Mutating a nanobody against a bacterial N-acetyltransferase

The target is a bacterial N-acetyltransferase: MLPADLSATAVVHRSAFARQKLSIEWLTATLNAHPRFLCYLAEEQGKVVGYILWAQKSGFRDQVVLELDQIAVLPDLRGQGVGRALIDQSLPMVKAALAQQGSTLKHIVVSTRADNHAQRLYRDAFGAAVVATISDLYSADEVFMVARNTPL

The starting binder is a nanobody, numbered sequentially: QVQLQESGGGLVQAGGSLRLSCAASGHTSSIDSVGWFRQAPGKEREFVGAIKVKDGSTSYADSVKDRFTISRDNAKNTVYLEMNNLKPEDTAVYYCAARRKIRVRNYDGDGYAYWGQGTQVTVSS

Backbone model:
Amino acid sequence: MLPADLSATAVVHRSAFARQKLSIEWLTATLNAHPRFLCYLAEEQGKVVGYILWAQKSGFRDQVVLELDQIAVLPDLRGQGVGRALIDQSLPMVKAALAQQGSTLKHIVVSTRADNHAQRLYRDAFGAAVVATISDLYSADEVFMVARNTPL
Amino acid sequence: QVQLQESGGGLVQAGGSLRLSCAASGHTSSIDSVGWFRQAPGKEREFVGAIKVKDGSTSYADSVKDRFTISRDNAKNTVYLEMNNLKPEDTAVYYCAARRKIRVRNYDGDGYAYWGQGTQVTVSS
């Protein structure tokens, strides 16, 4: 993701996170925090159709706990494998970026609503499992998922 | 995952014709286009031609234009390379390759993510 991508990416962010404000400012701040955040785009025919934000949750350590901070897909492309492509294609590049800093990937963490179908995506893509439920965290119950010792 | 397998290679005399097949299996709905490449001994792999899955539009390298035709059988998930008026310089291992529809930027470089094992074409003078 480059500064020139922020406008197209903000369209995706607004469509996916309707209760959040300041989509360009949010994404700009995230991009400027590189390499604390590692940001990737999915394209179809040169058009931005989705994005993924990975965070080094544990800091810049030898064995990194990586958080899937955000994943979003344009509404009319949902259910067409864009989310899976974002995970499958970005994780090797994340591992390469971590290796350049002398680090390896240990765990992947992600939180999502307890009623969100994204749990299946995270289970199938990187083996995440629910380890905690947090009642009424935002607007509903939240599950915390962990993929332990991810050998990708 | 997509698997590609070429077939139809062999020995043919100059001026002859040969049809190669590229059969795709697995998640074939994820493919945007299929390309043909070739590599002669001691040379770099070169582009031969490609076909878009959705609309059937084709493109060809100048060296094979008007002699080679790429087509697709949608029912069989198979792409064909029909080679006519073959010359000894067409002798090579021929590969098919596929591009993804949905690409994370910079993941797969030039965009061909899946490759077949290749099939030998030998054109005798």

All structures and outcomes here are predicted, and none is measured.

The first design combines Arg105→Ser and Asn106→Arg in the binder's CDR3 loop. Arg105 forms salt bridges with target Asp5 and Glu43 and pairs its backbone with target Leu41, while Asn106 grazes target Met93. The pair likely disfavors complex formation strongly, so the starting binder remains the reference, the best design so far. No reliable binding pose emerges, plausibly because serine cannot bridge the two acids.

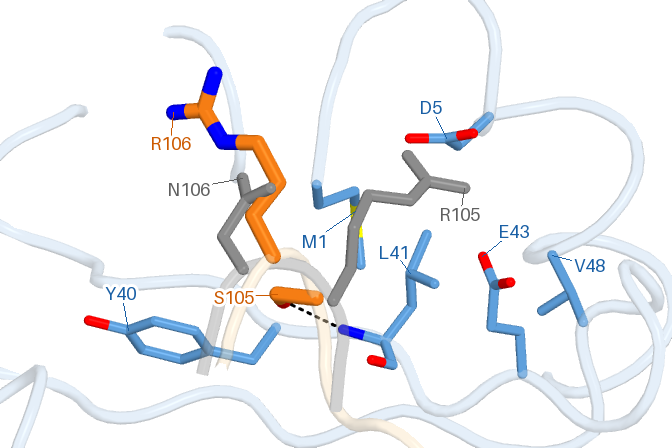
Arg105→Ser and Asn106→Arg, with old side chains gray, new ones orange, and target residues including Asp5 and Glu43 blue. Throughout, dashed lines are the polar contacts of just the one model drawn; some don't hold up in repeat predictions, and the text doesn't count them.

Next come Arg100→Met and Asn106→Glu. Arg100 rests against Gln89 in a target helix, and Asn106 makes little contact. This form is predicted to grip the target more tightly and becomes the reference. The pose shifts: Met100 still meets Gln89, while Glu106 lies against target Tyr40 and pairs its backbone with target Met1. Binder Arg103 gains a salt bridge to target Glu43, and Val104 adds packing against target Ala42 and Ala85, although Tyr107 leaves target Gln89 and Met93. The benefit may come from this overall resettling.

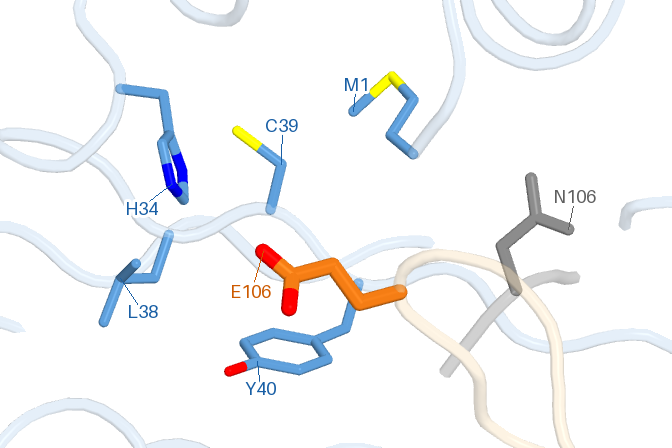
Asn106→Glu near target Met1 and Tyr40.

Glu106→Ser and Tyr114→Gln change residues that lean on target Tyr40 and Gln89, respectively. Predicted affinity is severely compromised. Ser106 keeps the glutamate's contacts, but Gln114 finds no lasting partner, so lost aromatic packing may contribute.

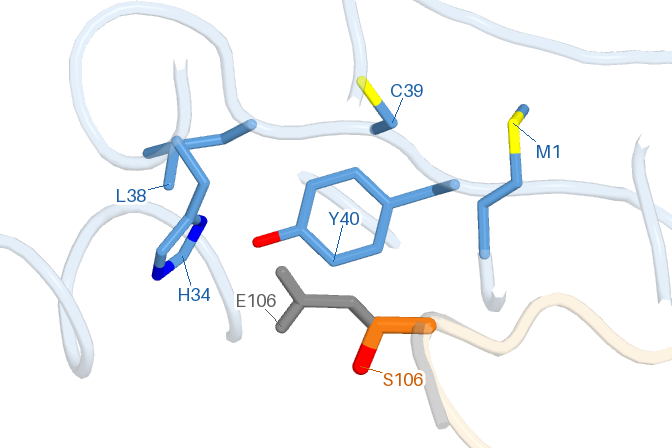
Glu106→Ser near target Met1 and Tyr40.

Arg105→Val replaces the arginine bridging target Asp5 and Glu43, and Tyr107→Ile replaces a ring lying against target Leu2. Following these mutations, the target is expected to be bound far worse than by the reference. The binder has no dependable placement, and the missing salt bridges are again a likely cause.

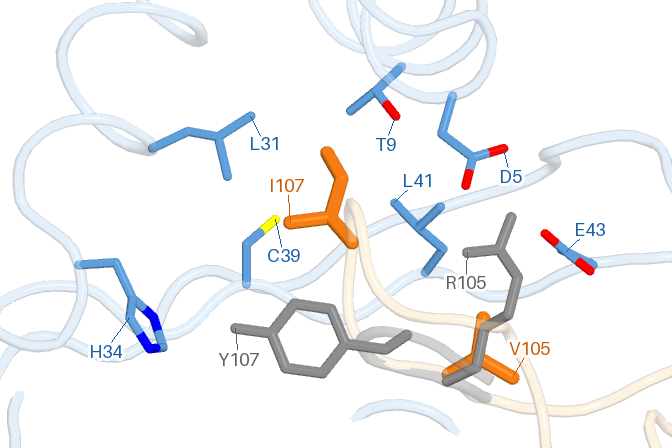
Arg105→Val and Tyr107→Ile near target Asp5, Leu41 and Glu43.

Ile102→Asn comes with Arg103→Thr. Ile102 sits against Val82 and Ala85 on the target helix, and Arg103 holds target Glu43 through both backbone and charge. The modelled affinity trails that of the reference by a wide margin. No convincing pose forms, perhaps because a hydrophobic contact and a salt bridge are lost together.

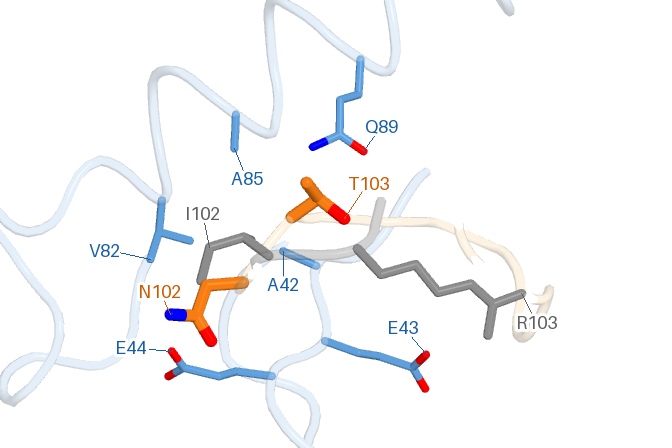
Ile102→Asn and Arg103→Thr near target Glu43, Val82 and Ala85.

Tyr107→Glu and Tyr114→Arg put charges in place of rings touching target Leu2 and Gln89. They likely disfavor complex formation. Glu107 only brushes target Met1 and Leu2, as Arg114 does target Asp88 and Gln89, suggesting that these flexible, charged side chains pack less well.

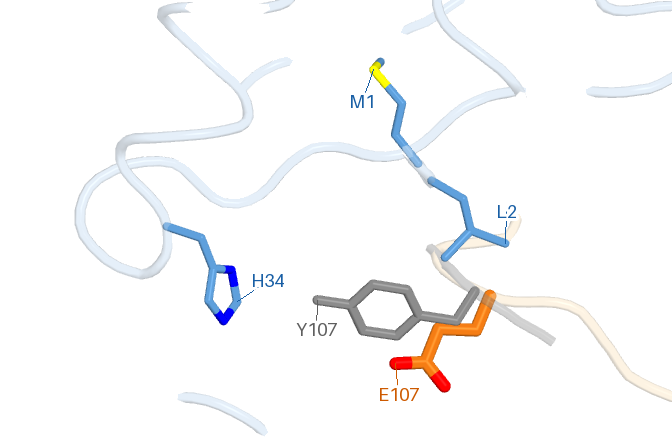
Tyr107→Glu near target Met1, Leu2 and His34.

Arg103→Lys and Glu106→Val alter the partners of target Glu43 and of target Met1 and Tyr40. This form is predicted to grip much less tightly, and its pose is uncertain. Lysine keeps the positive charge, so arginine's shape may matter, or valine may be at fault.

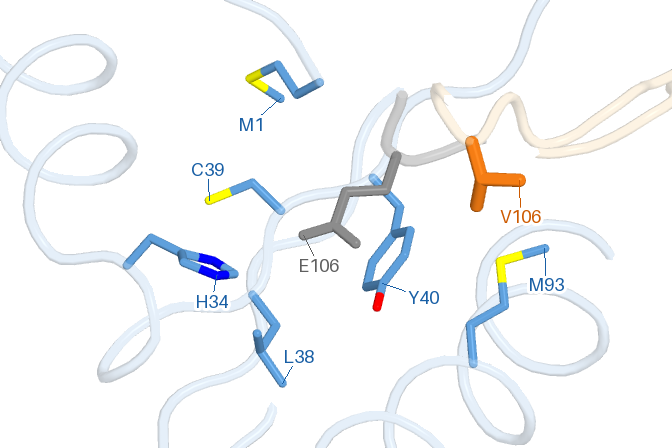
Glu106→Val near target Met1 and Tyr40.

Val53→Trp changes a CDR2 residue with no stable target contact, and Tyr107→Ile changes the neighbor of target Leu2. Predicted affinity is improved, and both mutations enter the reference. Trp53 also lacks a partner, but Ile107 nestles against target Pro3, Leu31 and Leu41, while binder Glu106 loses its hydrogen bond to target Met1. The new hydrophobic packing is the likelier explanation, though it is not tested alone. The result also points to Val105 as the problem in the earlier design carrying Ile107.

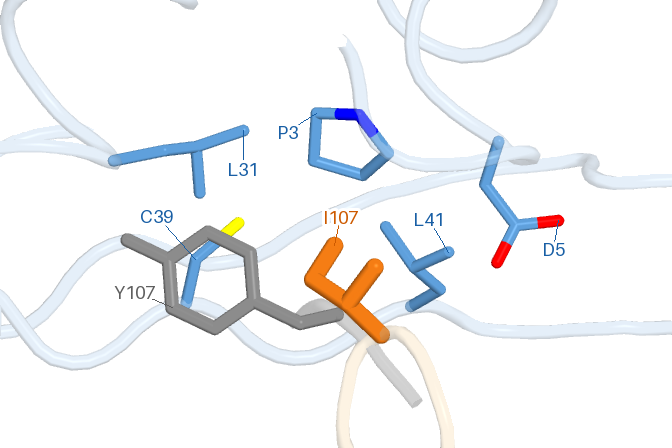
Tyr107→Ile near target Pro3, Leu31 and Leu41.

Arg103→Pro and Ala113→Pro act where the binder meets target Glu43 and Gln89. The target is then expected to be bound worse than by the reference. Pro103 keeps the backbone hydrogen bond but loses the salt bridge, and binder Gln1 and Val104 leave target Asp88 and Ser90, respectively. These losses seem to outweigh the added reach of Pro113 to target Met93.

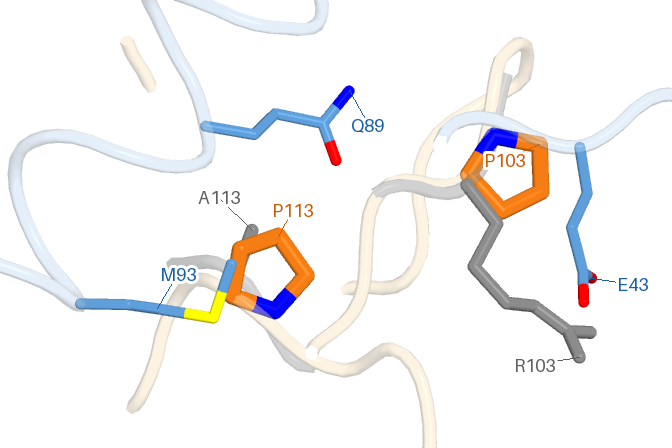
Arg103→Pro and Ala113→Pro near target Glu43, Gln89 and Met93.

Met100→Leu changes a contact with target Gln89, and Arg105→Asn changes the link to target Asp5 and Glu43. The computed affinity falls far behind that of the reference. No trustworthy pose is found, consistent with a short, neutral amide being unable to replace arginine between two acids.

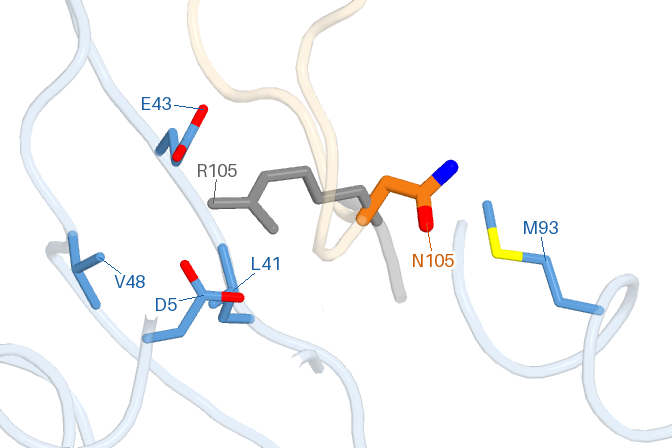
Arg105→Asn near target Asp5, Leu41 and Glu43.

Ile107→Tyr is paired with Tyr112→Phe. Ile107 contacts target Pro3, Leu31 and Leu41, and Tyr112 skims target Met93. The pair likely disfavors complex formation. Tyr107 returns to target Leu2 and hydrogen-bonds to target His34, binder Glu106 regains target Met1, and Phe112 has no persistent contact. The added hydrogen bonds apparently do not repay the lost packing.

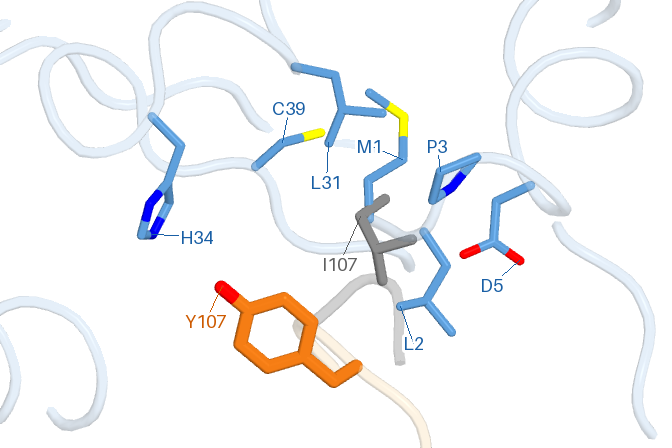
Ile107→Tyr near target Leu2, Leu31 and His34.

Arg103→Asp reverses the charge facing target Glu43, while Glu106→Val changes the residue on target Tyr40. This form is modelled to grip far less tightly. The backbone bond to Glu43 and the Tyr40 contact survive, but the salt bridge does not, and binder Val104 leaves target Ser90. Placing an acid beside an acid probably adds to the cost.

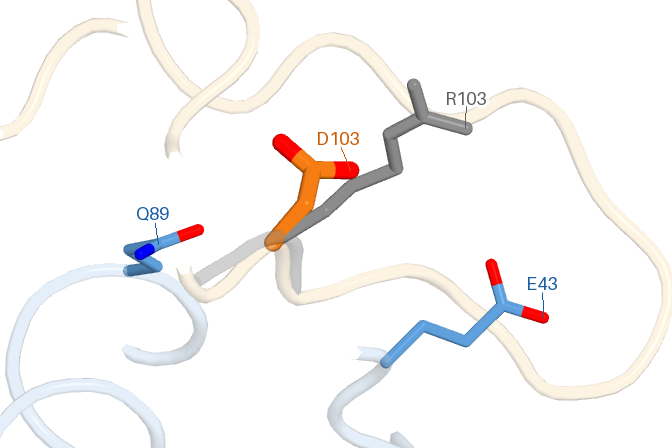
Arg103→Asp near target Glu43 and Gln89.

Arg103→Leu and Glu106→Thr put neutral side chains at the same positions, facing target Glu43 and Tyr40. Predicted affinity is heavily compromised. Leu103 keeps the backbone bond and lies against Glu43, and Thr106 still meets Tyr40, but binder Gln1 and Ile107 lose target Asp88 and Pro3, respectively. Packing seems a poor substitute for the salt bridge.

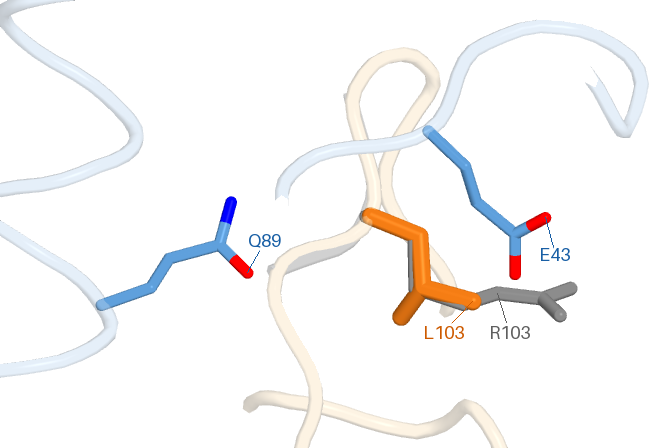
Arg103→Leu near target Glu43 and Gln89.

Ile102→Leu reshapes the side chain on target Val82 and Ala85, and Tyr112→Gln replaces the ring that skims target Met93. Following these mutations, the target is expected to be bound much worse than by the reference. No settled pose emerges. The old contacts do not explain so large an effect, since one change is conservative and the other lies at the fringe of the interface.

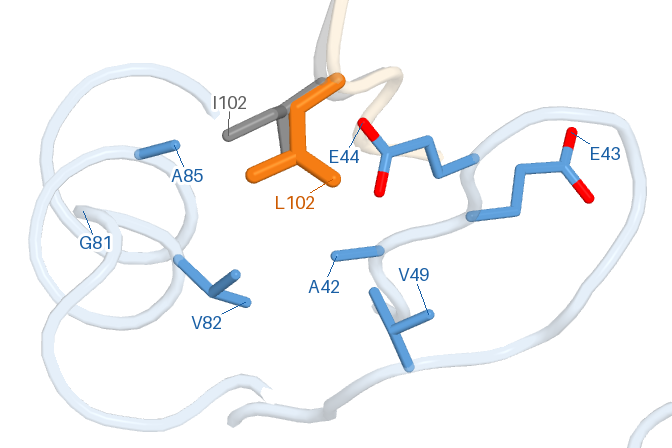
Ile102→Leu near target Val82 and Ala85.

Arg105→Trp and Glu106→Leu introduce hydrophobic side chains where the binder engages target Asp5, Glu43 and Tyr40. The predicted affinity trails far behind that of the reference. The binder cannot be placed with confidence, suggesting that bulk does not replace the charge at position 105.

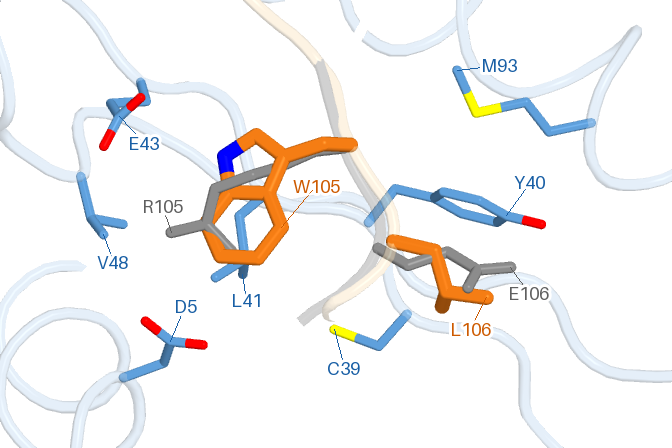
Arg105→Trp and Glu106→Leu near target Asp5, Tyr40 and Glu43.

Ile102→Leu now comes with Tyr112→Trp. Ile102 rests on target Val82 and Ala85 and hydrogen-bonds through its backbone to target Gln89, while Tyr112 just reaches target Met93. The pair likely favors complex formation, and this design becomes the reference. Both new residues keep the old contacts, so these do not explain the gain. This design differs from the earlier Leu102 design only at position 112, however, so tryptophan is strongly preferred to glutamine there. A large ring may help support the CDR3 loop, and whether leucine itself helps remains unknown.

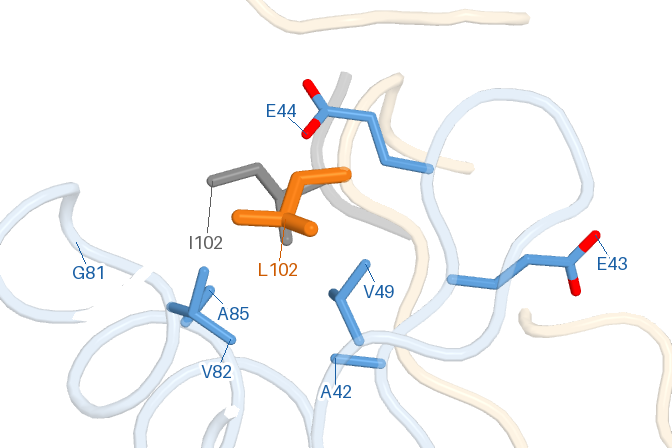
Ile102→Leu near target Val82 and Ala85.

Leu102→Phe enlarges the side chain on target Val82 and Ala85. With it, Asp108→Ser replaces a residue whose backbone hydrogen-bonds to target Asp5 and whose negative charge lies close to that acid. This form is predicted to grip the target far less tightly, and no clear pose is obtained. The ring may be too bulky beside the helix, outweighing any relief of repulsion, or Asp108 may help shape the loop.

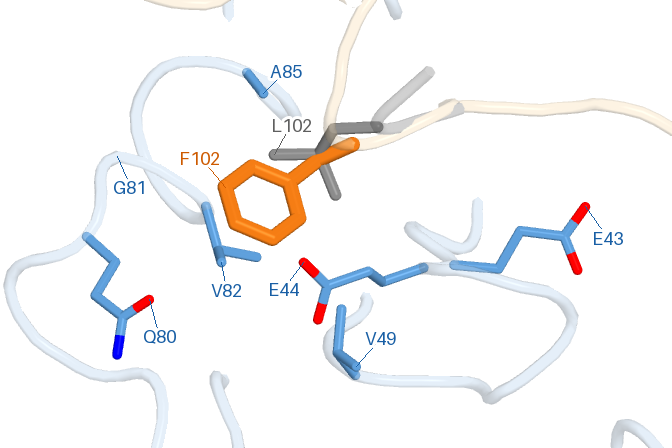
Leu102→Phe near target Val49, Val82 and Ala85.

The best design overall carries Val53→Trp, Arg100→Met, Ile102→Leu, Asn106→Glu, Tyr107→Ile and Tyr112→Trp. It is predicted to bind far better than the starting binder, with moderate confidence in the modelled interface.

Its sequence is: QVQLQESGGGLVQAGGSLRLSCAASGHTSSIDSVGWFRQAPGKEREFVGAIKWKDGSTSYADSVKDRFTISRDNAKNTVYLEMNNLKPEDTAVYYCAARMKLRVREIDGDGWAYWGQGTQVTVSS

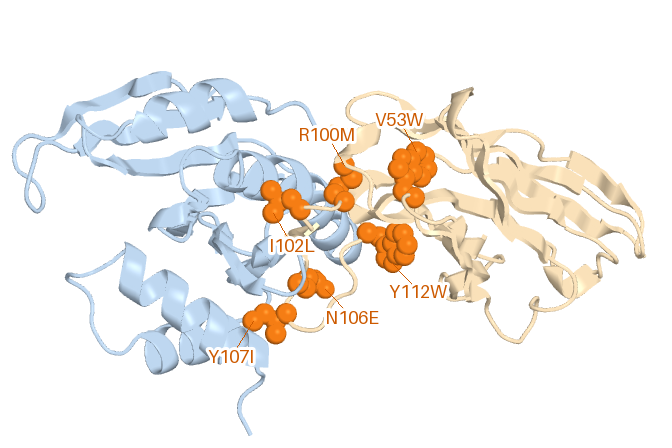
The whole final complex, with the target pale blue, the binder pale orange, and side chains that differ from the start as orange spheres.

For this target, the predictions favor a CDR3 that pairs its backbone with target strand residues Leu41 and Glu43 while packing against the neighboring helix. They favor arginine at binder position 103, facing target Glu43, and at 105, bridging target Asp5 and Glu43. Aliphatic side chains supply much of the packing: leucine or isoleucine at 102 on target Val82 and Ala85, the never-mutated Val104 between strand and helix, and isoleucine at 107 on target Leu31 and Leu41. Around this core, the favored binder has Glu106 on target Tyr40, Met100, Ala113 and Tyr114 on target Gln89, and tryptophan at 112.

The predictions argue against replacing either arginine, placing a polar or bulky residue at 102, putting an acid at 107, or trading the rings at 112 and 114 for flexible polar side chains. Because every design changes two residues, these preferences are mostly inferred from pairs.